# Fitting a nanobody to the strands of a HicB antitoxin

The target was a bacterial antitoxin of the HicB family, from a type II toxin-antitoxin system. The binder, a nanobody, faced a set of its β-strands and the neighboring loops.

Target sequence, possibly a single domain: MSHKFTAIVQQHGPFWIGWIVEVPGVNGQGSTRRELLDSLRSALRQTLEMNRDDALAAAEPPYEQEMIEVEAP

Starting nanobody: QVKLEESGGGSVQTGGSLRLTCAASGRTSSILLVGWFRQAPGKEREFVSGIEWSGSPLGYADSVKGRFTISRDNAKNTVDLQMNSLKPEDTAIYYCAAYVIPYSGSGGKVVTYWGQGTQVTVSS

Computed backbone of the complex, before any changes:
């Protein structure tokens, strides 16, 4: 999925800290704004992959997979 | 909540070394990063170094680069600051600070927890 996500980006003294609005628990940090955004992209990717993998591993057959698409808010 | 305790401060002569330790307790899994700061008498608190809770350094102040090394022991809830080649201008109270986003499904606020500080005195 290549949909856009919303990052909150804050500067706390020498540190940049942020999180992804749509995905609870995806946080990031860096010494620059760019480092923070890179941190958030990495954490988001890992979280989405882990959540997908865990859910698929837990699903008991028989089941089907269906792709759905929603409009961005 | 997170509690921090600094230790390892003391007096040394110019050129000496000290190792500071910041021990974290409480909900340490919520920590994003830890920073070291210092405050000399009559001056504002200034950044020294930072490290991600995962162990990657986040930088050093120019005045300490090459002399100080920040590190974290993954087996312990501690962050260390190795200070080598100390100078009189390094004399200050050193504080550690933990930056936390309390995870309760929102991620809406950064909370900072500070230690009590430890004195470092470098004599000529």
């Amino acid at each position: 999925m290549s949909h856009k996500f919303t990052a909150i980006v804050q500067q706390h003294g020498p540190f940049w800290i942020g999180w992804i609005v749509e995905v609870p628990g995806v946080n990031g940090q860096g010494s620059t704004r760019r480092e923070l955004l890179d941190s958030l992209r990495s954490a988001l990717r890992q979280t989405l992959e882990m959540n997908r993998d865990d859910a698929l591993a837990a699903a008991e057959p028989p089941y089907e997979q269906e792709m759905i698409e929603v409009e961005a808010p | 909540q997170v509690k921090l305790e600094e230790s390892g401060g003391g007096s040394v002569q110019t050129g000496g070394s000290l190792r500071l330790t910041c021990a974290a307790s409480g909900r340490t899994s919520s920590i994003l990063l830890v920073g070291w700061f210092r405050q000399a008498p009559g001056k504002e608190r200034e950044f020294v170094s930072g490290i991600e809770w995962s162990g990657s350094p986040l930088g050093y102040a120019d005045s300490v680069k090459g002399r100080f090394t920040i590190s974290r022991d993954n087996a312990k809830n501690t962050v260390d600051l190795q200070m080598n080649s100390l100078k009189p201008e390094d004399t200050a109270i050193y504080y550690c600070a933990a930056y936390v986003i309390p995870y309760s499904g929102s991620g809406g606020k950064v909370v900072t927890y500070w230690g009590q500080g430890t004195q470092v005195t470098v004599s000529s």

Residues are numbered sequentially along each chain, rather than by an antibody scheme. The site combined the target's greasy F15, I17 and W19 with polar H12, N27 and Q29, bordered by loop residues P14, P24 and G25. All three nanobody CDR loops made contact, and framework residues F37 and F47 rested on the target's P14 and F15.

Structures and binding changes alike came from computer modelling, with nothing measured in the lab. A script chose the substitutions, applying each set to the best design so far, the incumbent. Substituted residues always belong to the nanobody.

## The contacts around F15 and W19

The first variant, G35→L + G107→A, added side chains to a CDR1 glycine that grazed the target's F15 and a CDR3 glycine that grazed W19. Its predicted binding fell far below the incumbent's, and the model could not place it reliably. Glycine fits tight spaces and unusual backbone bends, and either position may have needed that freedom.

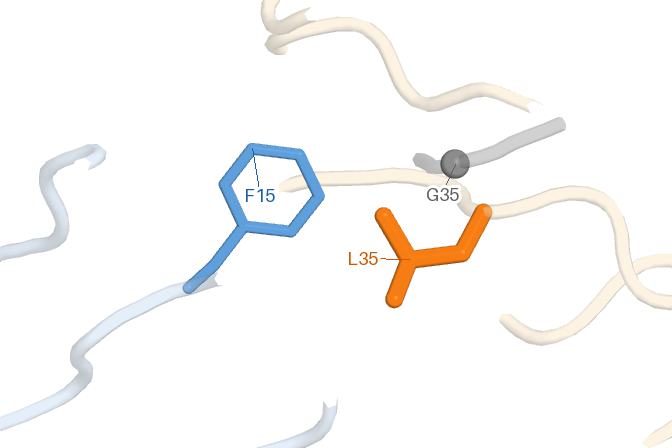
G35→L is shown beside target F15, with the old residue gray, the new one orange and the target blue. Each close-up shows one of several predicted models, with close polar atoms joined by dashes; the text goes by what most predictions agree on, which may be fewer bonds.

L33→Y + Y103→W enlarged a CDR1 leucine lying on the target's F15, I17 and Q29, and a CDR3 tyrosine lying on P24 and G25. This was predicted to be a much weaker binder, with no dependable pose. Either larger ring could have disturbed a snug fit.

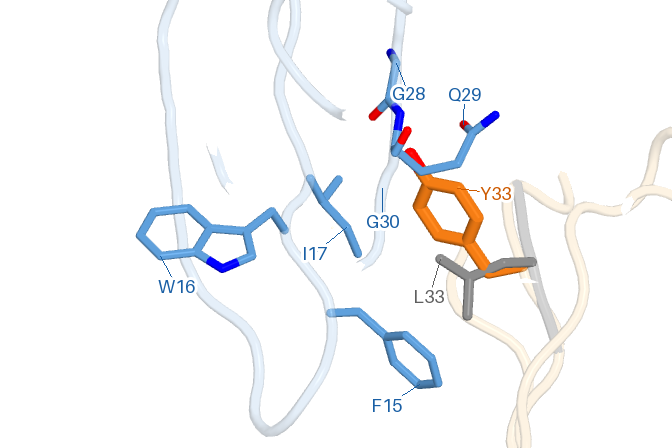
L33→Y is overlaid on the earlier design's pose, near target F15, I17 and Q29.

In L58→Y + Y99→F, the CDR2 leucine had touched the target's F15 and G30, and the CDR3 tyrosine H12, F15 and I17. Calculations indicated that the pair strongly disfavored complex formation, leaving the binding mode uncertain. Position 99 lost only a hydroxyl while 58 gained a ring, but the effects could not be separated.

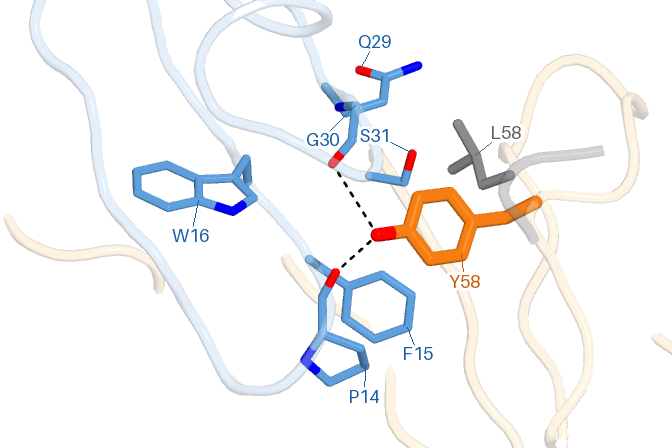
L58→Y is shown near target F15, G30 and S31.

L32→I + G108→P changed a CDR1 leucine on the target's N27 and a CDR3 glycine that brushed W19. The variant outperformed the incumbent in predicted binding and replaced it. I32 reached Q29 as well as N27, P108 settled against W19, and nanobody Y103 gained hydrogen bonds to N27 and the G25 backbone. Proline stiffens a loop and stacks well on tryptophan, so it may have steadied CDR3, although isoleucine could also have contributed.

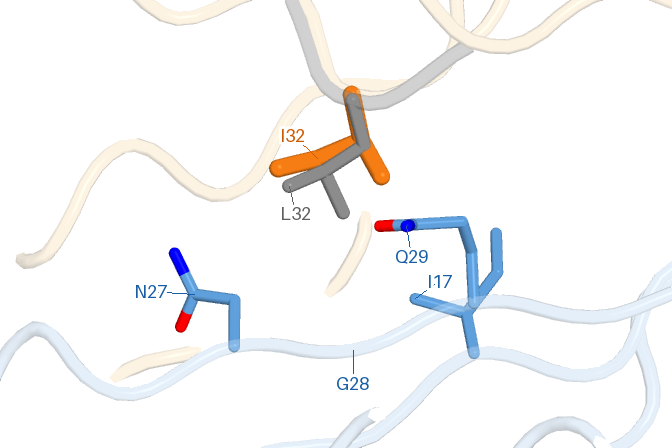
L32→I is shown with target I17, N27, G28 and Q29.

## Leucine 58 and the CDR3 loop

L58→F + Y103→H + V110→M altered the leucine on the target's F15 and G30, the hydrogen-bonding tyrosine, and a valine on H12 and I17. The result was a far weaker binder in the model, without a trustworthy placement. Histidine is shorter than tyrosine and might not reach the same partners, while the other substitutions both added bulk.

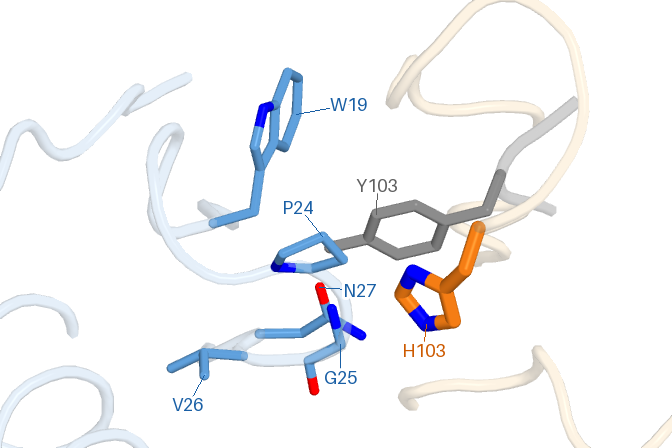
Y103→H is shown with target P24, G25 and N27.

L58→N + P108→A replaced the leucine on the target's F15 and G30 and the proline on W19. Computed complex formation was heavily disfavored, and no clear pose emerged. Asparagine is roughly leucine's size but polar, and alanine lacks proline's ring, so both plausibly gave up nonpolar contact with aromatic side chains.

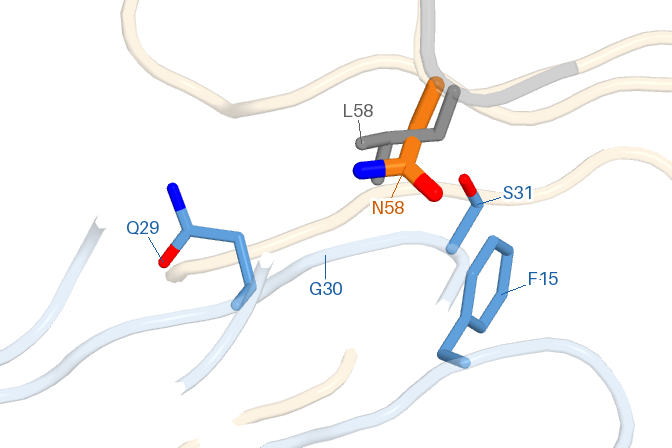
L58→N is shown beside target F15, Q29, G30 and S31.

I101→M + Y103→Q + K109→M stayed within CDR3. The isoleucine had touched the target's I17, W19 and N27, the tyrosine P24, G25 and N27, and the lysine only skimmed W19. Predicted binding underperformed the incumbent's. M101 kept W19 and N27 but lost I17, neither Q103 nor M109 held a lasting contact, and nanobody I32 left N27. Flexible glutamine apparently could not replace a ring that presented a hydroxyl in a fixed direction.

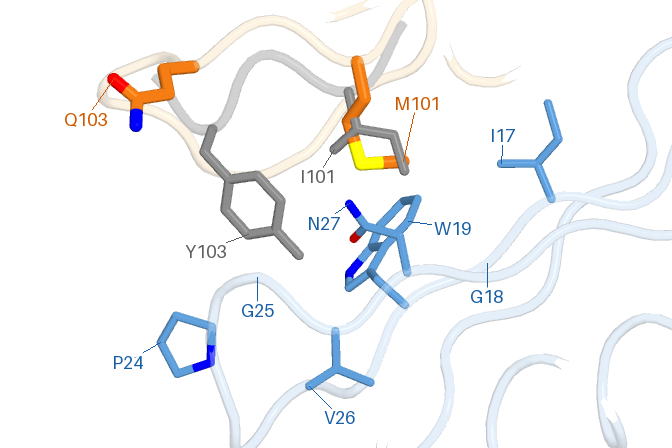
I101→M + Y103→Q is shown with target I17, W19, P24, G25 and N27.

L58→F + I101→L put a ring in place of the leucine on the target's F15 and G30, and moved the branch point of the isoleucine on I17, W19 and N27. The variant was expected to bind much more weakly and could not be docked convincingly. Crowding at 58 was one possibility, since target G30 has no side chain and anything opposite it meets the backbone directly.

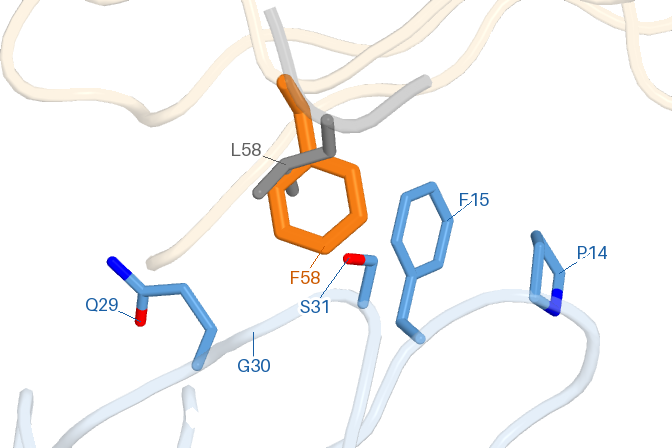
L58→F is shown near target P14, F15 and G30.

Y99→V + P108→F shrank the tyrosine spanning the target's H12, F15 and I17 and enlarged the proline on W19. Calculations indicated a large setback for complex formation, with no settled orientation. Valine probably could not cover the tyrosine's patch, and losing proline may have loosened the loop.

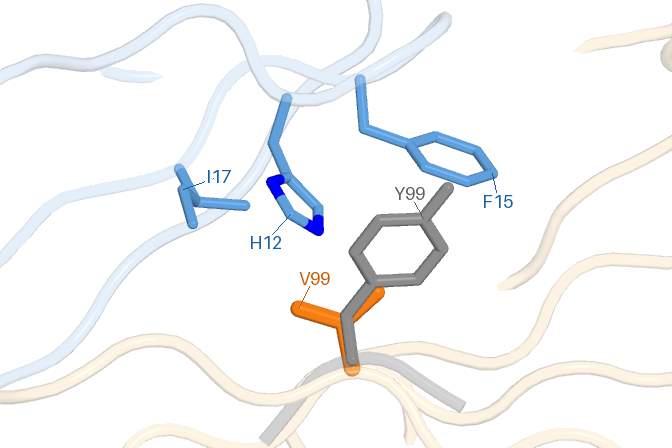
Y99→V is shown with target H12, F15 and I17.

## The Q29 strand and the P24–G25 loop

E52→Y + L58→N + Y103→R changed a CDR2 glutamate against the target's Q29, the leucine on F15 and G30, and the tyrosine bonded to G25 and N27. Modelled binding trailed the incumbent's by a wide margin, and the pose was unreliable. With bulk, polarity and charge all changing, no single cause stood out.

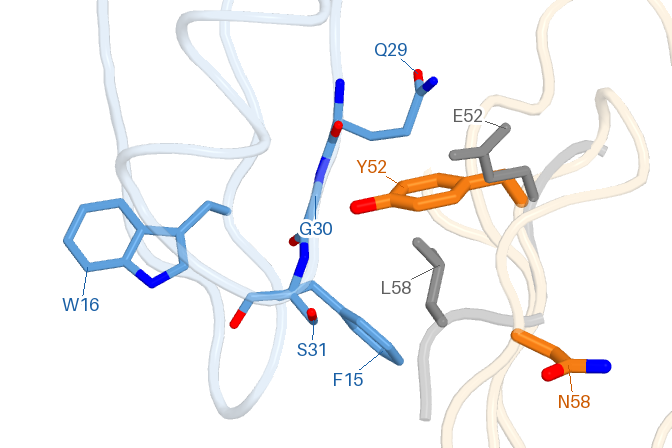
E52→Y + L58→N is overlaid on the earlier design's pose, near target F15, Q29 and G30.

L33→D + Y103→W replaced the leucine on the target's F15, I17 and Q29 and the tyrosine at P24, G25 and N27. This was a far weaker predicted binder, lacking a credible pose. Burying aspartate's charge against greasy residues is usually costly, and tryptophan has no hydroxyl to offer.

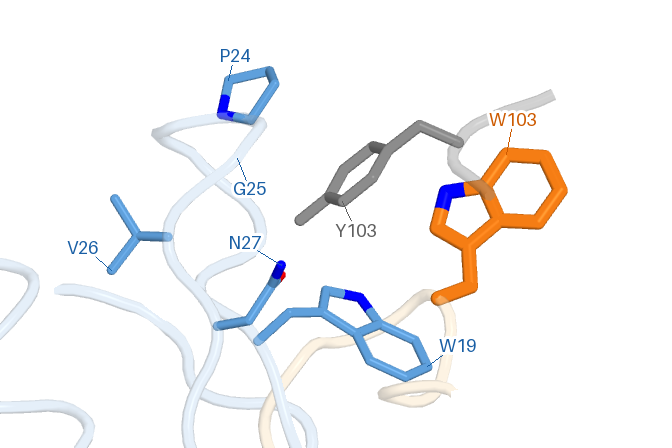
Y103→W is overlaid on the earlier design's pose, near target P24, G25 and N27.

Y99→K + Y103→K + P108→L removed the nanobody rings that met the target's H12, F15 and I17, its P24–G25 loop, and its W19, respectively. The calculations weighed heavily against complex formation and gave no firm placement. Lysines seemed poor substitutes for flat aromatic surfaces, especially as neither patch offered an acidic partner.

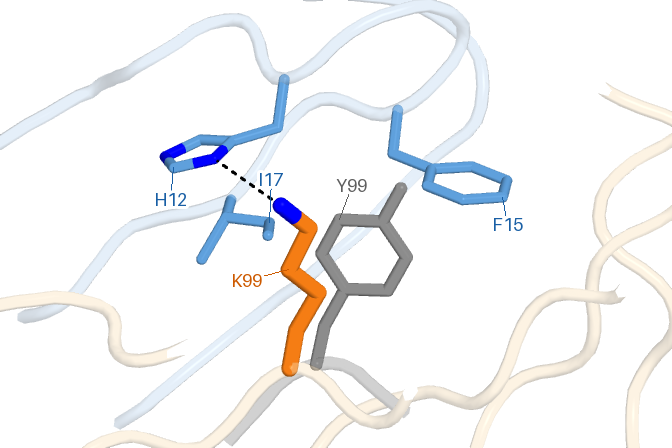
Y99→K is shown with target H12, F15 and I17.

I32→R + G50→E + Y103→R put charges where the isoleucine met the target's N27 and Q29, the CDR2 glycine grazed F15, and the tyrosine bonded to G25 and N27. Predicted binding dropped far below the incumbent's, with the orientation unresolved. These long side chains may have been hard to fit and costly to strip of water.

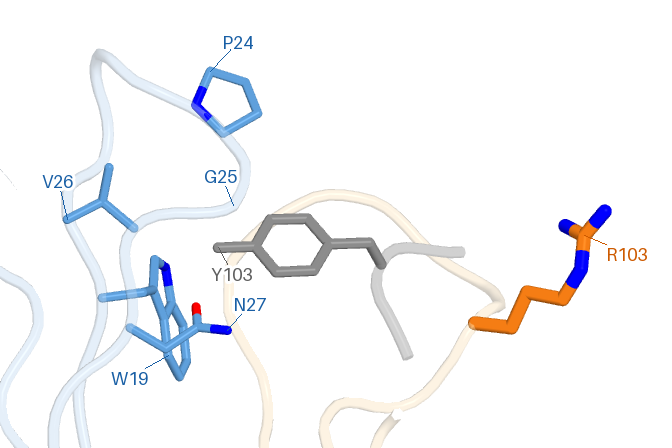
Y103→R is overlaid on the earlier design's pose, near target P24, G25 and N27.

E52→A + S56→K trimmed the glutamate on the target's Q29 and lengthened a CDR2 serine that had no regular contact. The variant was predicted to be a stronger binder and became the incumbent. A52 still touched Q29, while K56 formed a salt bridge with E35 on a target helix. Both substitutions made CDR2 more positive, which likely suited that acidic neighbor, though neither was tested alone.

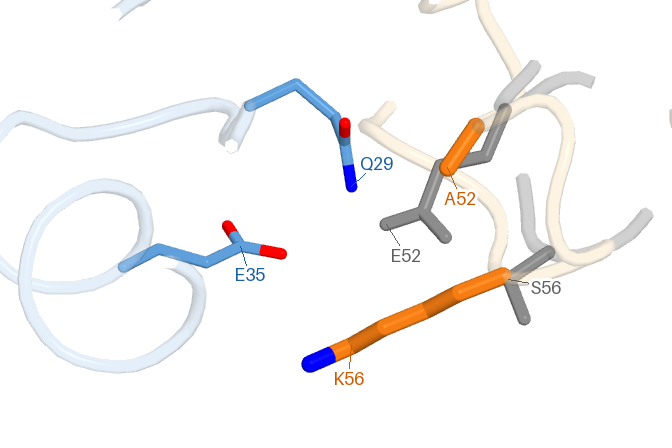
E52→A + S56→K is shown with target Q29 and E35.

## CDR2 and the face of W19

V100→L + I101→V changed a CDR3 valine with no persistent target contact and the isoleucine, which by now touched W19 and N27. Calculations indicated that the pair was about neutral toward complex formation, so the incumbent stayed. L100 made no steady contact, and V101 kept both partners, suggesting that isoleucine's extra carbon was dispensable. Nanobody I32 traded N27 and Q29 for I17.

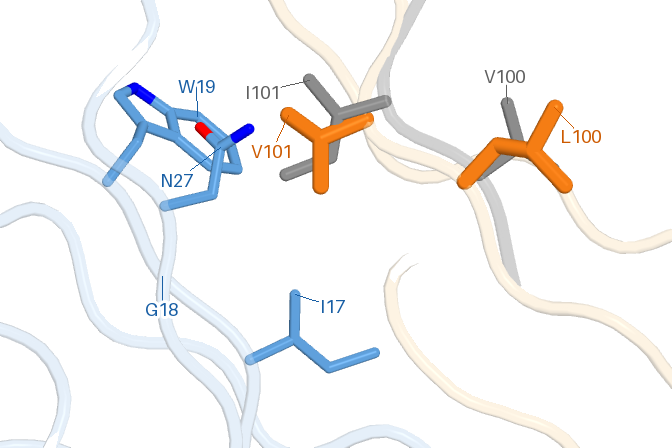
V100→L + I101→V is shown near target I17, W19 and N27.

L33→A + A52→P + Y99→L involved the leucine on the target's F15, I17 and Q29, the alanine on Q29, and the tyrosine on H12, F15 and I17. Computed binding greatly underperformed the incumbent's, and no convincing complex appeared. Smaller side chains at 33 and 99 probably left F15 and I17 poorly covered, and proline may have strained CDR2.

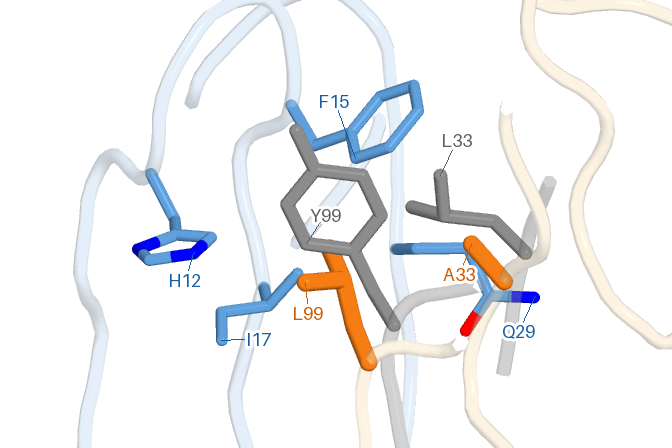
L33→A + Y99→L is shown with target H12, F15, I17 and Q29.

A52→G + P108→R replaced the alanine on the target's Q29 and the proline on W19. This was a weaker binder by prediction. G52 scarcely reached Q29, while R108 still lay on W19 and added hydrogen bonds to the backbone of target I20 and V21. Those bonds may not have repaid the lost methyl contact and the extra flexibility in both loops.

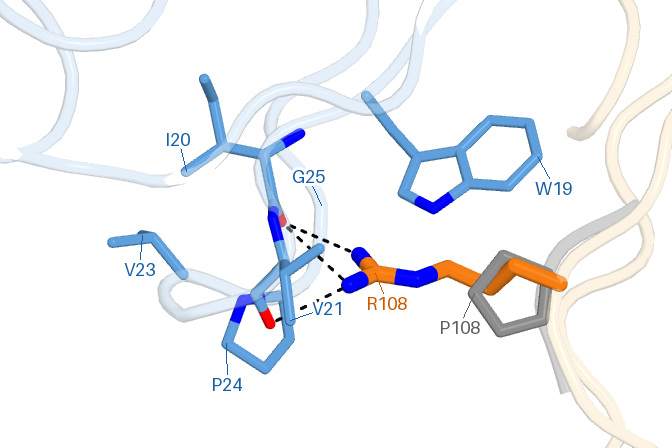
P108→R is shown with target W19, I20 and V21.

L58→E + I101→L changed the leucine on the target's F15 and G30 and the isoleucine on W19 and N27. Calculations indicated that the pair disfavored complex formation. L101 kept its partners, but E58 gave up the leucine's packing and sat near the target's like-charged E35. The K56 salt bridge disappeared, as did contacts from nanobody I32 to N27 and F37 to F15. Repulsion and lost packing at 58 were the likeliest causes.

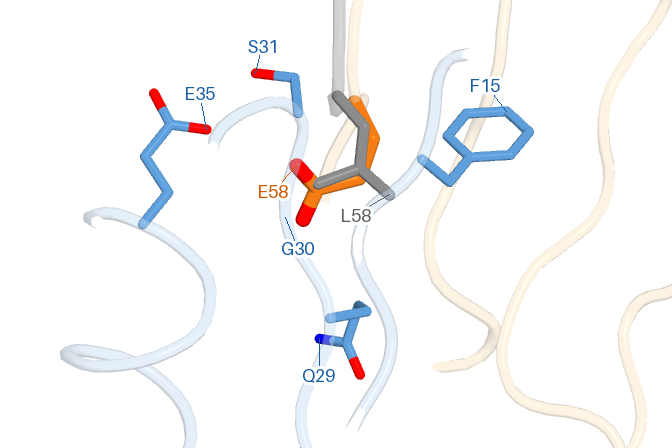
L58→E is shown with target F15, G30 and E35.

I32→L + I101→V + P102→K restored the original leucine where isoleucine had touched the target's N27 and Q29, shortened the residue on W19 and N27, and replaced a CDR3 proline with no steady contact. Predicted binding outperformed the incumbent's, and the variant took its place. L32 spread across I17, N27, G28 and Q29, V101 kept its partners, and K102 formed no lasting contact. The smaller valine may have made room for leucine, but the contacts could not reveal whether lysine helped.

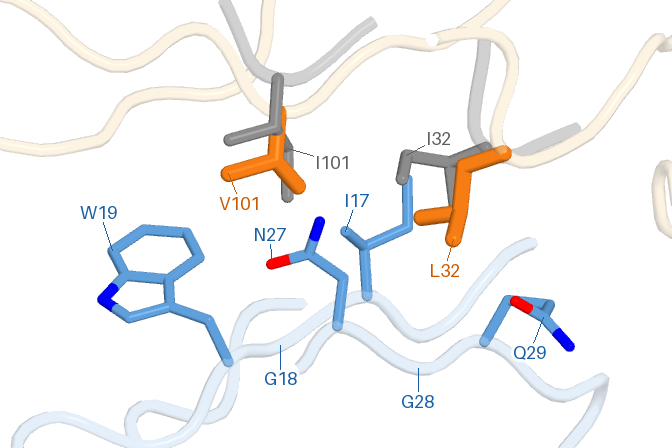
I32→L + I101→V is shown with target I17, W19, N27, G28 and Q29.

## The assembled interface

That last variant was the best overall, with a confidently modelled interface and predicted binding far better than the starting nanobody's. It carried E52→A + S56→K + I101→V + P102→K + G108→P.

Final nanobody: QVKLEESGGGSVQTGGSLRLTCAASGRTSSILLVGWFRQAPGKEREFVSGIAWSGKPLGYADSVKGRFTISRDNAKNTVDLQMNSLKPEDTAIYYCAAYVVKYSGSGPKVVTYWGQGTQVTVSS

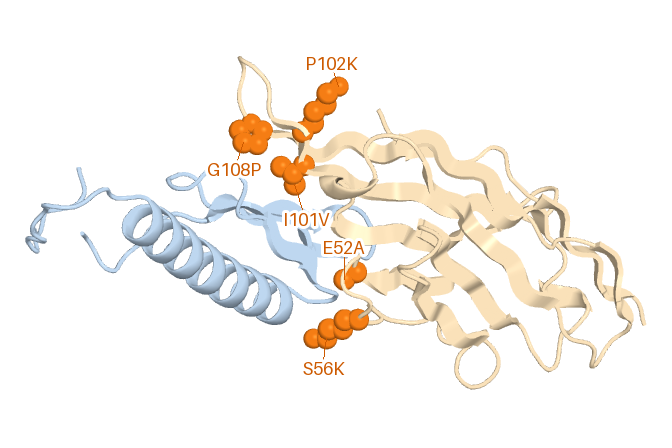
The final complex is shown with the target pale blue, the nanobody pale orange and side chains that differ from the start as orange spheres.

## What the target wanted

The predictions favored close nonpolar cover over the target's F15 and I17, supplied by nanobody L33, L58, Y99 and V110, with framework F37 and F47 on P14 and F15. They also favored Y103, whose ring lay on the P24–G25 loop and which hydrogen-bonded to G25 and N27. Every variant replacing 33, 58, 99 or 103 fared worse, though always with other substitutions present.

Around the target's W19, the preferred combination was proline at 108 and a compact branched residue at 101, with leucine at 32 along the N27–Q29 strand. In CDR2, it was alanine at 52 against Q29 and lysine at 56 near E35, although that salt bridge was not among the final model's steady contacts.

The calculations argued against larger rings at 33 and 58, smaller side chains at 33 and 99, charges on the greasy patch, an acid near the target's E35, and giving up existing fit and rigidity for extra hydrogen bonds.